The target was a DUF7716 domain-containing protein from Burkholderiales.

Target sequence: MKLFEVIAKLETLDDEWCIVAKRPWSADAEAELVELTEDYRIPSAALSAGYEYFLEVSVALDAVLDGLGARLTSEQRVEAVIFYAENDAYPEWLYALRQEAAE

Starting minibinder: RSFEALELYYGHAILDYVDEDGDPWRVTASVKGDEVFVRARDVERDRPSRTVRVPASEITSADDILAVAREILR

A model of the two together, with the target as the first chain:
Amino acid sequence: MKLFEVIAKLETLDDEWCIVAKRPWSADAEAELVELTEDYRIPSAALSAGYEYFLEVSVALDAVLDGLGARLTSEQRVEAVIFYAENDAYPEWLYALRQEAAE
Amino acid sequence: RSFEALELYYGHAILDYVDEDGDPWRVTASVKGDEVFVRARDVERDRPSRTVRVPASEITSADDILAVAREILR
């Protein structure tokens, strides 16, 4: 599955799932949805296949989209989620949008 | 990201934390209405993050954010 496809359907996914993706992280990166182990770890099969922790579904929804998903284009949505996963921060334009929404 | 300072930028702060086991975490706090969303991400990406929402009234400084991180990482 491609990372942009996972990001496009986040609201339909089980929020207990974790997204893993192969580097470099881009819209076309290979991505999978995994359940965490009982020890709250990424499954070793995914790590052995070259996948890396990207974001939990709940984090992408709660930290990045945060009810603004309908206001973002498909491209903005993908950019914001990937940028957050890489940087633990938002792209500058998203900070401005979040400020507007709060008003 | 260019922030080195533990500062709030548009309601978002990024801090470094080292837990009791010596493991490094990237801690973020985001103001979301009357709550603050606190996330601790494993710097090495060996495990998923830890998250919690707390009342915004409980967060007035970086020390408050780190206290929350210590609790969710305990």

All structures and binding outcomes here were computed by a model, and none was measured experimentally.

## Design 1: S30T

The first mutation, S30T, added a methyl group on the binder's second strand, where Ser30 only grazed the target's Tyr90.

The calculation favored the change. Thr30 rested against Tyr90, suggesting that the methyl filled a small gap beside the aromatic ring. Threonine also tends to suit β-strands. This design became the template, the running best on which further mutations were made.

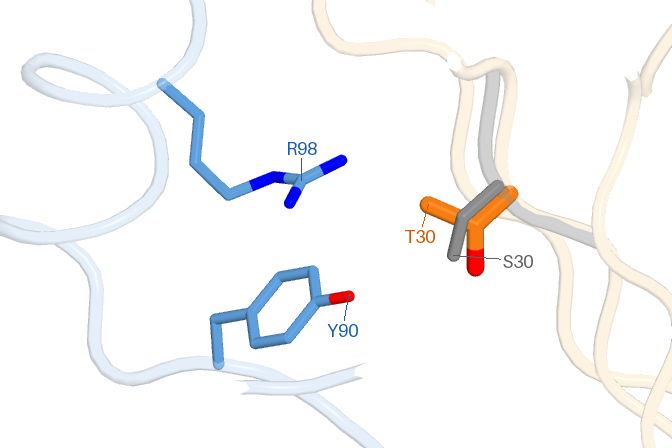
S30T beside target Tyr90 and Arg98, with the old side chain in gray, the new one in orange and target residues in blue. Here and below, any dashes link polar atoms that lie close in one sampled model; the description keeps to bonds found in a majority of the models.

## Design 2: R41M

On the binder's third strand, Arg41 lay against the target's Tyr53 and formed a salt bridge with its Asp88. R41M substituted a long but uncharged side chain.

The modelled interaction became far weaker, and the template was kept. Met41 still touched Asp88, but the salt bridge and the Tyr53 contact were gone. Reaching this acidic spot was probably not enough without a positive charge to pair with it.

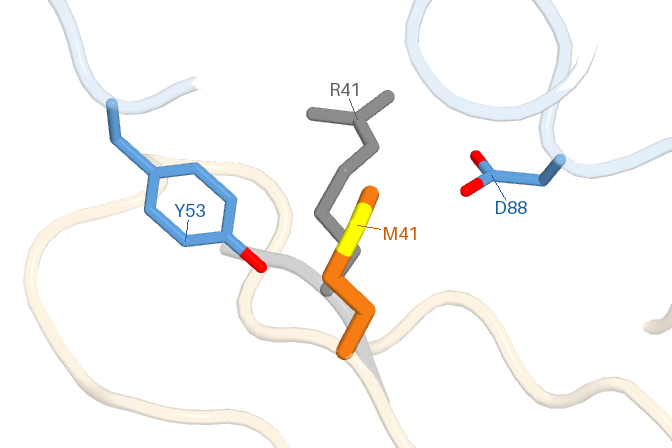
R41M with target Tyr53 and Asp88.

## Design 3: Y10E

Y10E put an acid in the loop before the binder's first strand, where Tyr10 brushed the target's Tyr95 and Gln99.

The calculation had no real preference, so the template stayed. Glu10 found no lasting partner, while binder Arg53 gained a salt bridge to target Asp62. The tyrosine's light contacts had apparently contributed little.

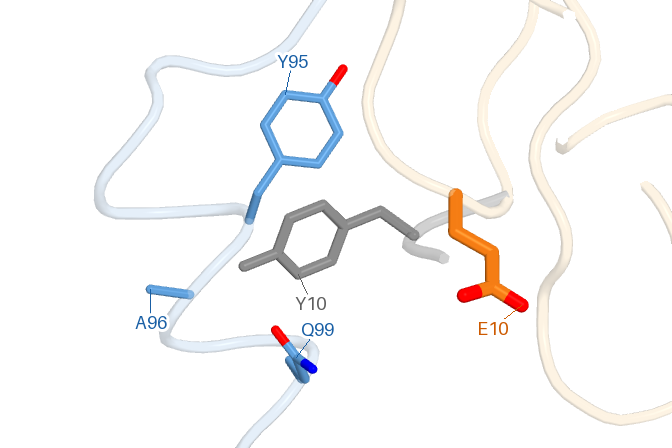
Y10E near target Tyr95, Ala96 and Gln99.

## Design 4: Y10E and K32Q

Here Y10E was paired with K32Q on the second strand. Binder Lys32 had mixed surroundings on the target: a hydrogen bond to the Asp62 backbone, a salt bridge with Asp66 and the like charge of Arg98 nearby.

The modelled interaction was about as strong as before, and neither mutation was kept. Gln32 preserved the backbone hydrogen bond, and Glu10 now touched target Tyr95. Losing an attraction and a repulsion together may have roughly cancelled out.

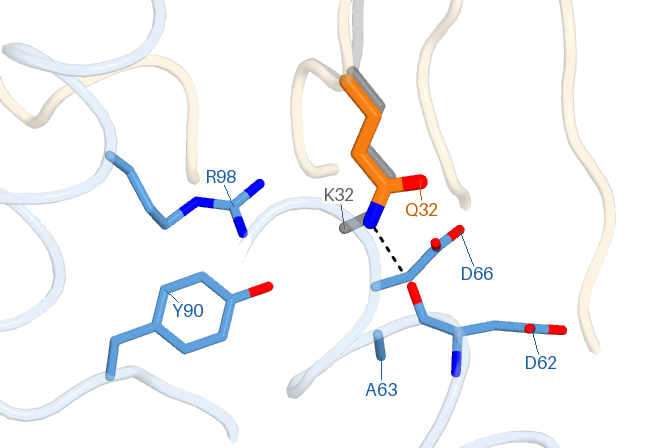
K32Q among target Asp62, Ala63, Asp66 and Arg98.

## Design 5: Y10E, R39M and R45L

This design combined Y10E with R39M on the third strand and R45L in the following loop. Binder Arg39 hydrogen-bonded to the target's Tyr53, touched its Val59 and Tyr84, and paired with its Asp88. Binder Arg45 lay against target Trp25, Glu52 and Tyr53 and hydrogen-bonded to the backbone of Tyr53 and Ala85.

The combination was strongly disfavored by the calculation and was dropped. The binder could not be placed reliably, leaving no new contacts to interpret. Since Y10E alone had been neutral, the likely cause was losing the polar interactions of one or both arginines.

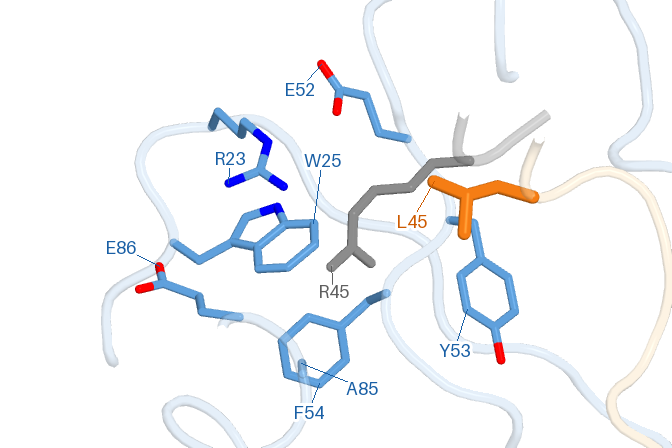
R45L with target residues including Trp25, Glu52, Tyr53 and Ala85.

## Design 6: D46T and P48A

D46T and P48A both fell in the loop between the binder's third and fourth strands. Asp46 skimmed the target's Arg41 and Ile42, while Pro48 sat against its Leu36, Tyr40 and Glu56.

The modelled interaction got stronger, and both mutations joined S30T in the template. Thr46 made a backbone-to-backbone hydrogen bond with target Ile42 and touched target Leu47. Ala48 bonded in the same way to target Tyr40 and nestled against the target's Leu36, Tyr53 and Glu56. Unlike proline, alanine has a backbone NH to donate, which may have helped the loop pair with the target, though neither mutation was tested alone.

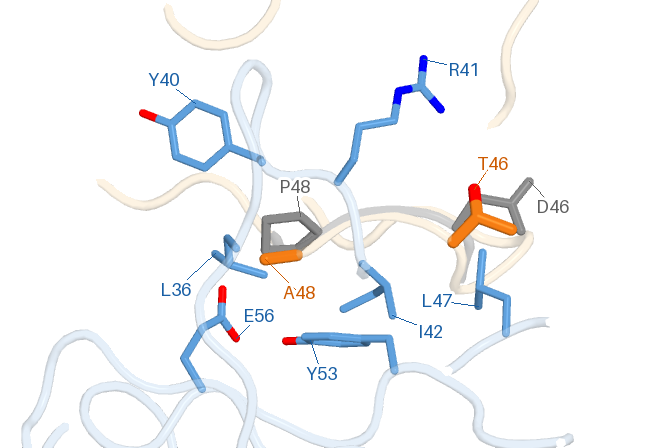
P48A and D46T with target Leu36, Tyr40, Ile42, Leu47, Tyr53 and Glu56.

## Design 7: Y10R, V31L and K32M

Next came Y10R in the early loop, with V31L and K32M on the second strand. In this template, Tyr10 leaned on target Tyr95 and Gln99, and Val31 scarcely reached target Arg98. Lys32 bonded to the target's Asp62 backbone, still close to Arg98.

Favored by the calculation, the trio was carried forward. Arg10 formed a salt bridge with target Glu92 and kept the Tyr95 contact, Met32 settled against target Ala63, and Leu31 remained marginal. The new charge pair and the nonpolar contact could both have helped, but their contributions could not be separated.

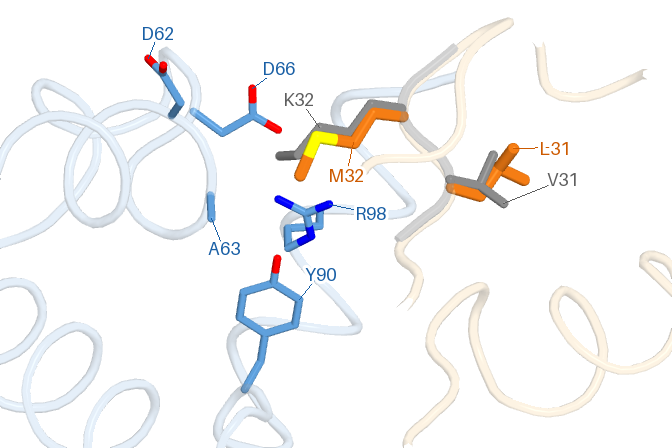
K32M and V31L near target Asp62, Ala63 and Arg98.

## Design 8: A48Q

A48Q lengthened the binder's small loop residue that fitted against target Leu36, Tyr53 and Glu56 and shared a backbone hydrogen bond with target Tyr40.

The modelled interaction weakened sharply, so Ala48 stayed. Gln48 kept the backbone bond and lay against Tyr40, but lost alanine's other contacts. Nearby, binder Thr46 let go of target Leu47, and binder Arg50 lost its salt bridge to target Asp39. Glutamine probably did not fit the space and displaced the loop.

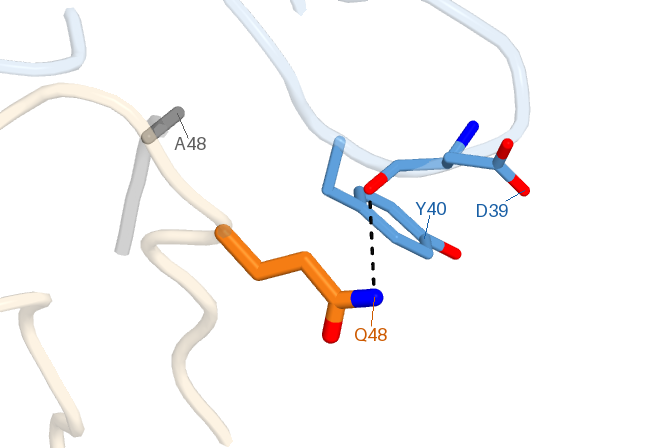
A48Q with target Asp39 and Tyr40, the old binder overlaid on the new pose.

## Design 9: H12R, R50K and R53V

H12R changed the first strand, where binder His12 hydrogen-bonded to the target's Asp88 backbone and touched its Ala89 and Tyr95. R50K and R53V changed the fourth, where Arg50 paired with target Asp39 and lay on target Tyr40, and Arg53 grazed target Asp62.

The calculation disfavored this set, and the template stood. Arg12 touched Tyr95 and paired with target Glu92, but gave up the backbone bond. Lys50 lost the salt bridge, and Val53 had no stable partner. The losses at 12 or 50 seemed the likeliest cause.

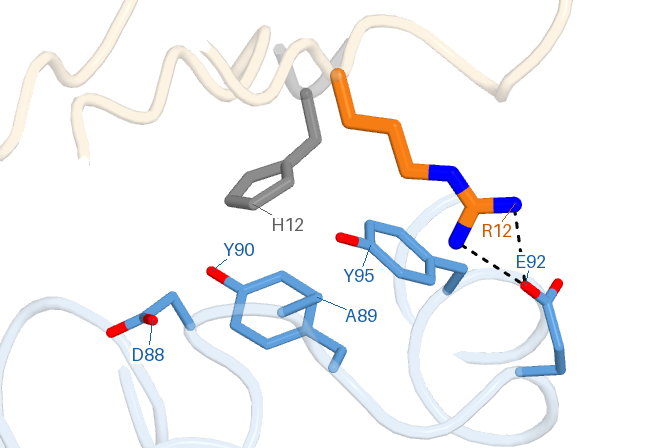
H12R with target Asp88, Ala89, Glu92 and Tyr95.

## Design 10: Y9E, H12Q and M32R

Y9E altered a residue in the binder's first helix that had no persistent target contact in the template. Alongside it, H12Q replaced the histidine against target Asp88, Ala89 and Tyr95, and M32R the methionine on target Ala63.

The result was a weaker modelled interaction, and none of the mutations was kept. Glu9 stayed unengaged, while Gln12 retained the Asp88 backbone bond and hydrogen-bonded to Tyr95. Arg32 bonded to the target's Asp62 backbone and paired with its Asp66, but brought positive charge back near its Arg98. That repulsion, or losing the methionine or histidine packing, may have outweighed the new bonds.

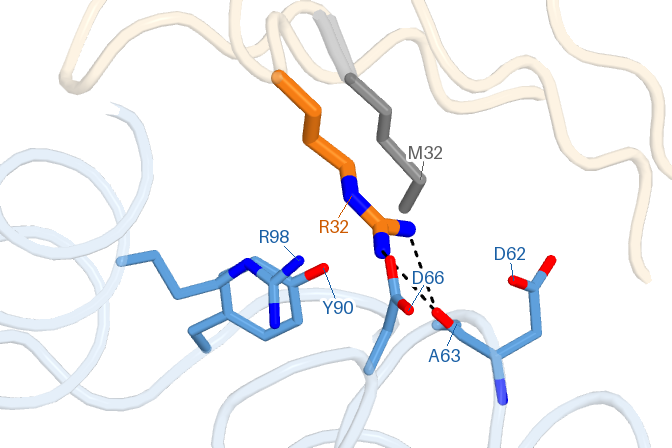
M32R among target Asp62, Ala63, Asp66 and Arg98.

## Design 11: T46F

T46F placed an aromatic ring in the binder loop, where Thr46 touched target Leu47 and bonded to the backbone of target Ile42.

Little changed in the strength of the modelled interaction, and the template kept threonine. Phe46 held the backbone bond but not the Leu47 contact, suggesting that the main chain mattered more here than the side chain.

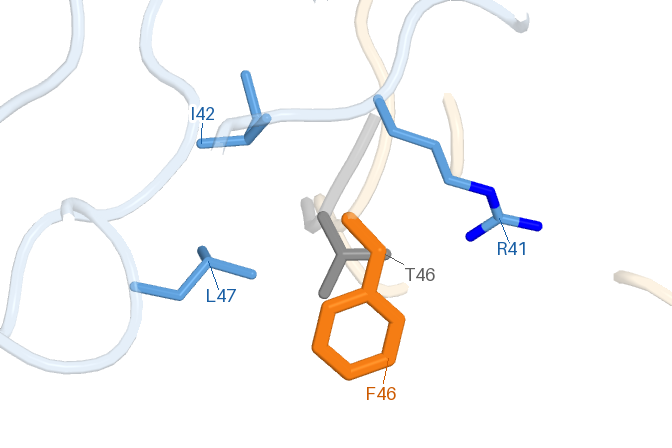
T46F beside target Arg41, Ile42 and Leu47.

## Design 12: R47F

The binder's loop residue Arg47 rested on the target's Tyr40 and Arg41, despite sharing the latter's charge. R47F exchanged it for a neutral ring.

The calculation rated the two designs about equally, leaving the template unchanged. Phe47 touched the same target residues. Any relief from repulsion may have been offset elsewhere, since binder Arg50 lost its salt bridge to target Asp39.

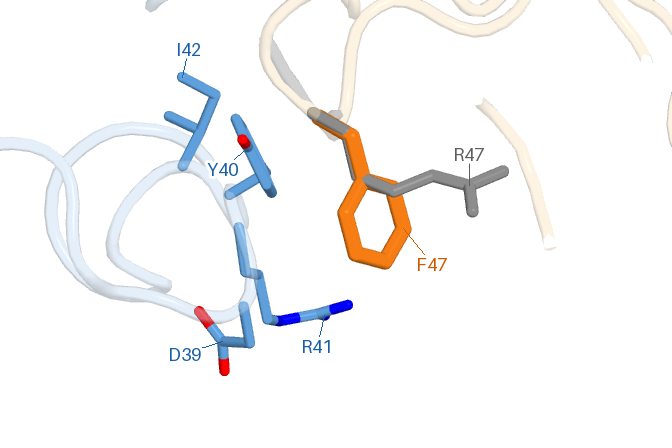
R47F near target Asp39, Tyr40 and Arg41.

## Design 13: H12Q and R47E

R47E reversed the charge of the same loop residue, next to target Tyr40 and Arg41. It came with H12Q, at the first-strand position touching target Asp88, Ala89 and Tyr95.

The pair was disfavored by the calculation and set aside. Glu47 formed a salt bridge with target Arg41 but left Tyr40. Gln12 hydrogen-bonded to Tyr95 and the Asp88 backbone but left Ala89. Every design replacing His12 had fared worse, hinting that its ring was useful, although it was never changed alone.

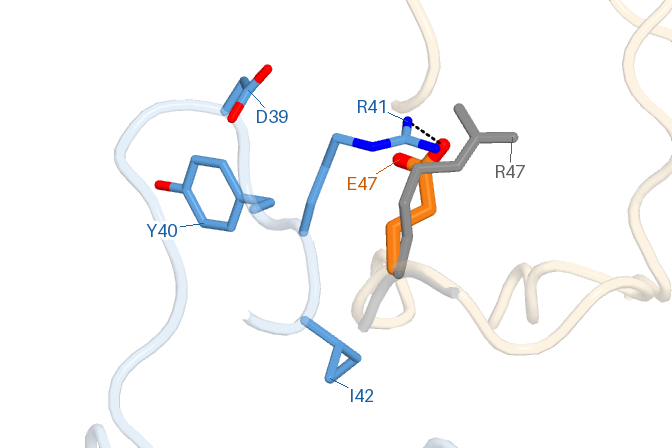
R47E near target Asp39, Tyr40 and Arg41.

## Design 14: A48K and S49Y

A48K and S49Y enlarged neighboring binder loop residues. Ala48 sat against target Leu36, Tyr53 and Glu56, and the Ser49 side chain hydrogen-bonded to the latter two.

The modelled interaction got much weaker, and the template was retained. Lys48 touched target Leu36, Tyr40 and Glu56, while Tyr49 spread over target Tyr53, Leu55, Glu56 and Val59. However, serine's side-chain hydrogen bonds vanished, and binder Arg39 and Arg45 lost hydrogen bonds to Tyr53. The added bulk probably disrupted a polar network that extra surface contact could not replace.

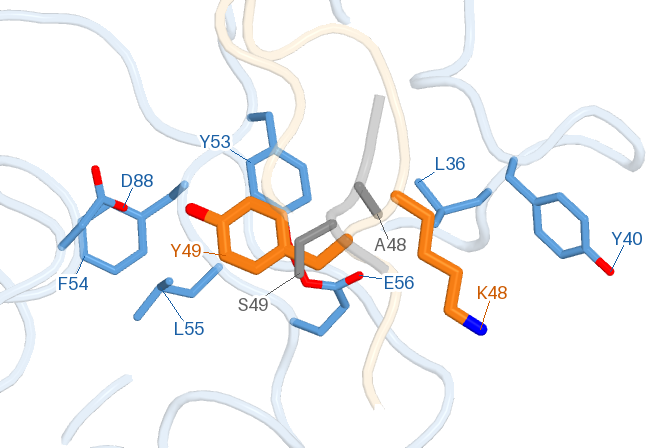
A48K and S49Y with target Leu36, Tyr40, Tyr53, Leu55 and Glu56.

## Design 15: R41A, A48G and S49D

R41A trimmed the binder's third-strand arginine that met target Tyr53 and Asp88. In the loop, A48G removed the methyl against target Leu36, Tyr53 and Glu56, and S49D replaced the serine bonded to Tyr53 and Glu56.

The calculation heavily disfavored this design, and it was discarded. Ala41 no longer engaged the target, and Gly48 kept only its backbone bond to target Tyr40. Asp49 still bonded to Tyr53 but set a negative charge beside Glu56. Given R41M, losing the arginine might have been enough, though all three mutations could have contributed.

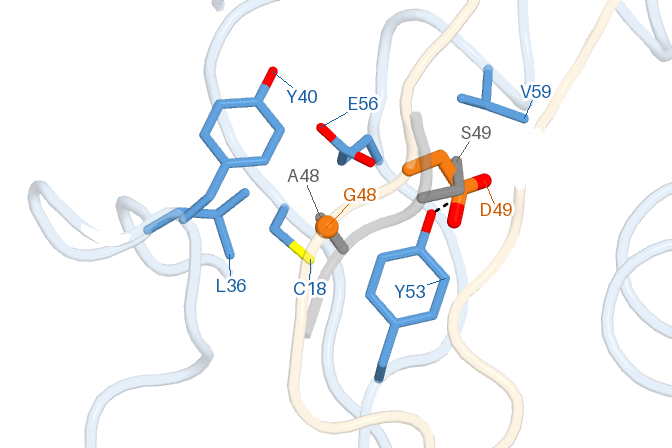
S49D and A48G with target Leu36, Tyr40, Tyr53 and Glu56.

## Design 16: R10N and F37S

R10N shortened the binder's loop arginine that paired with target Glu92 and touched target Tyr95. F37S removed a third-strand ring that lay on target Ala63.

A far weaker modelled interaction followed, so the template stayed. Asn10 only brushed Tyr95, and Ser37 made no sustained target contact. Position 10 had tolerated glutamate in an earlier template, which cast suspicion on F37S, but the lost salt bridge may also have mattered.

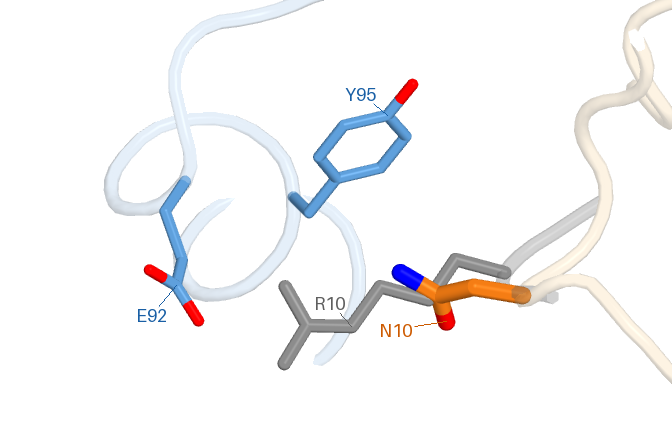
R10N beside target Glu92 and Tyr95.

## The final design

Design 7 was the best overall, carrying Y10R, S30T, V31L, K32M, D46T and P48A. The calculation strongly favored it over the starting binder and predicted its interface with confidence.

Final sequence: RSFEALELYRGHAILDYVDEDGDPWRVTATLMGDEVFVRARDVERTRASRTVRVPASEITSADDILAVAREILR

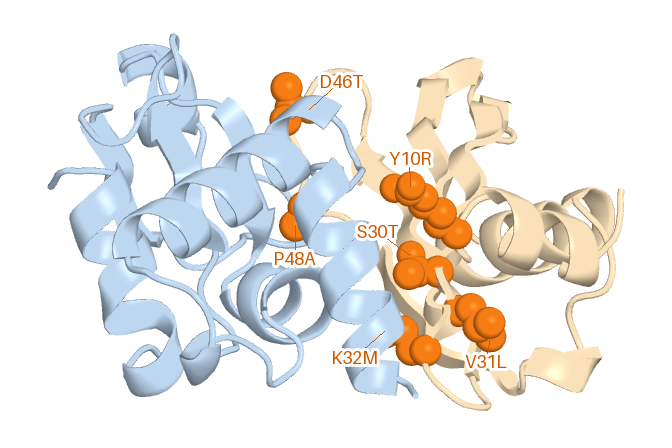
The final complex, with the target in pale blue, the binder in pale orange and side chains changed from the start as orange spheres.

## What this target wants

The predictions favored arginines around the target's Asp88 and Tyr53. Binder Arg26, Arg39 and Arg41 all paired with Asp88, and binder Arg45 lay against target Trp25 and Tyr53. The evidence was clearest for binder Arg41, which methionine could not replace.

In the adjoining binder loop, they favored backbone pairing at 46 and 48, a small alanine at 48 and a hydrogen-bonding serine at 49. Positions 46 and 47 each tolerated phenylalanine.

Elsewhere, the calculation preferred threonine at binder position 30, against target Tyr90. Support for binder Arg10 near target Glu92, His12 at the target's Asp88 backbone, nonpolar Met32 and Phe37 over target Ala63, and Arg50 near target Asp39 came only from combined mutations.

The predictions argued against stripping the central arginines, adding bulk at 48 and probably 49, and, less certainly, placing an acid beside target Glu56. New contacts did not reliably make up for disturbing those already in place.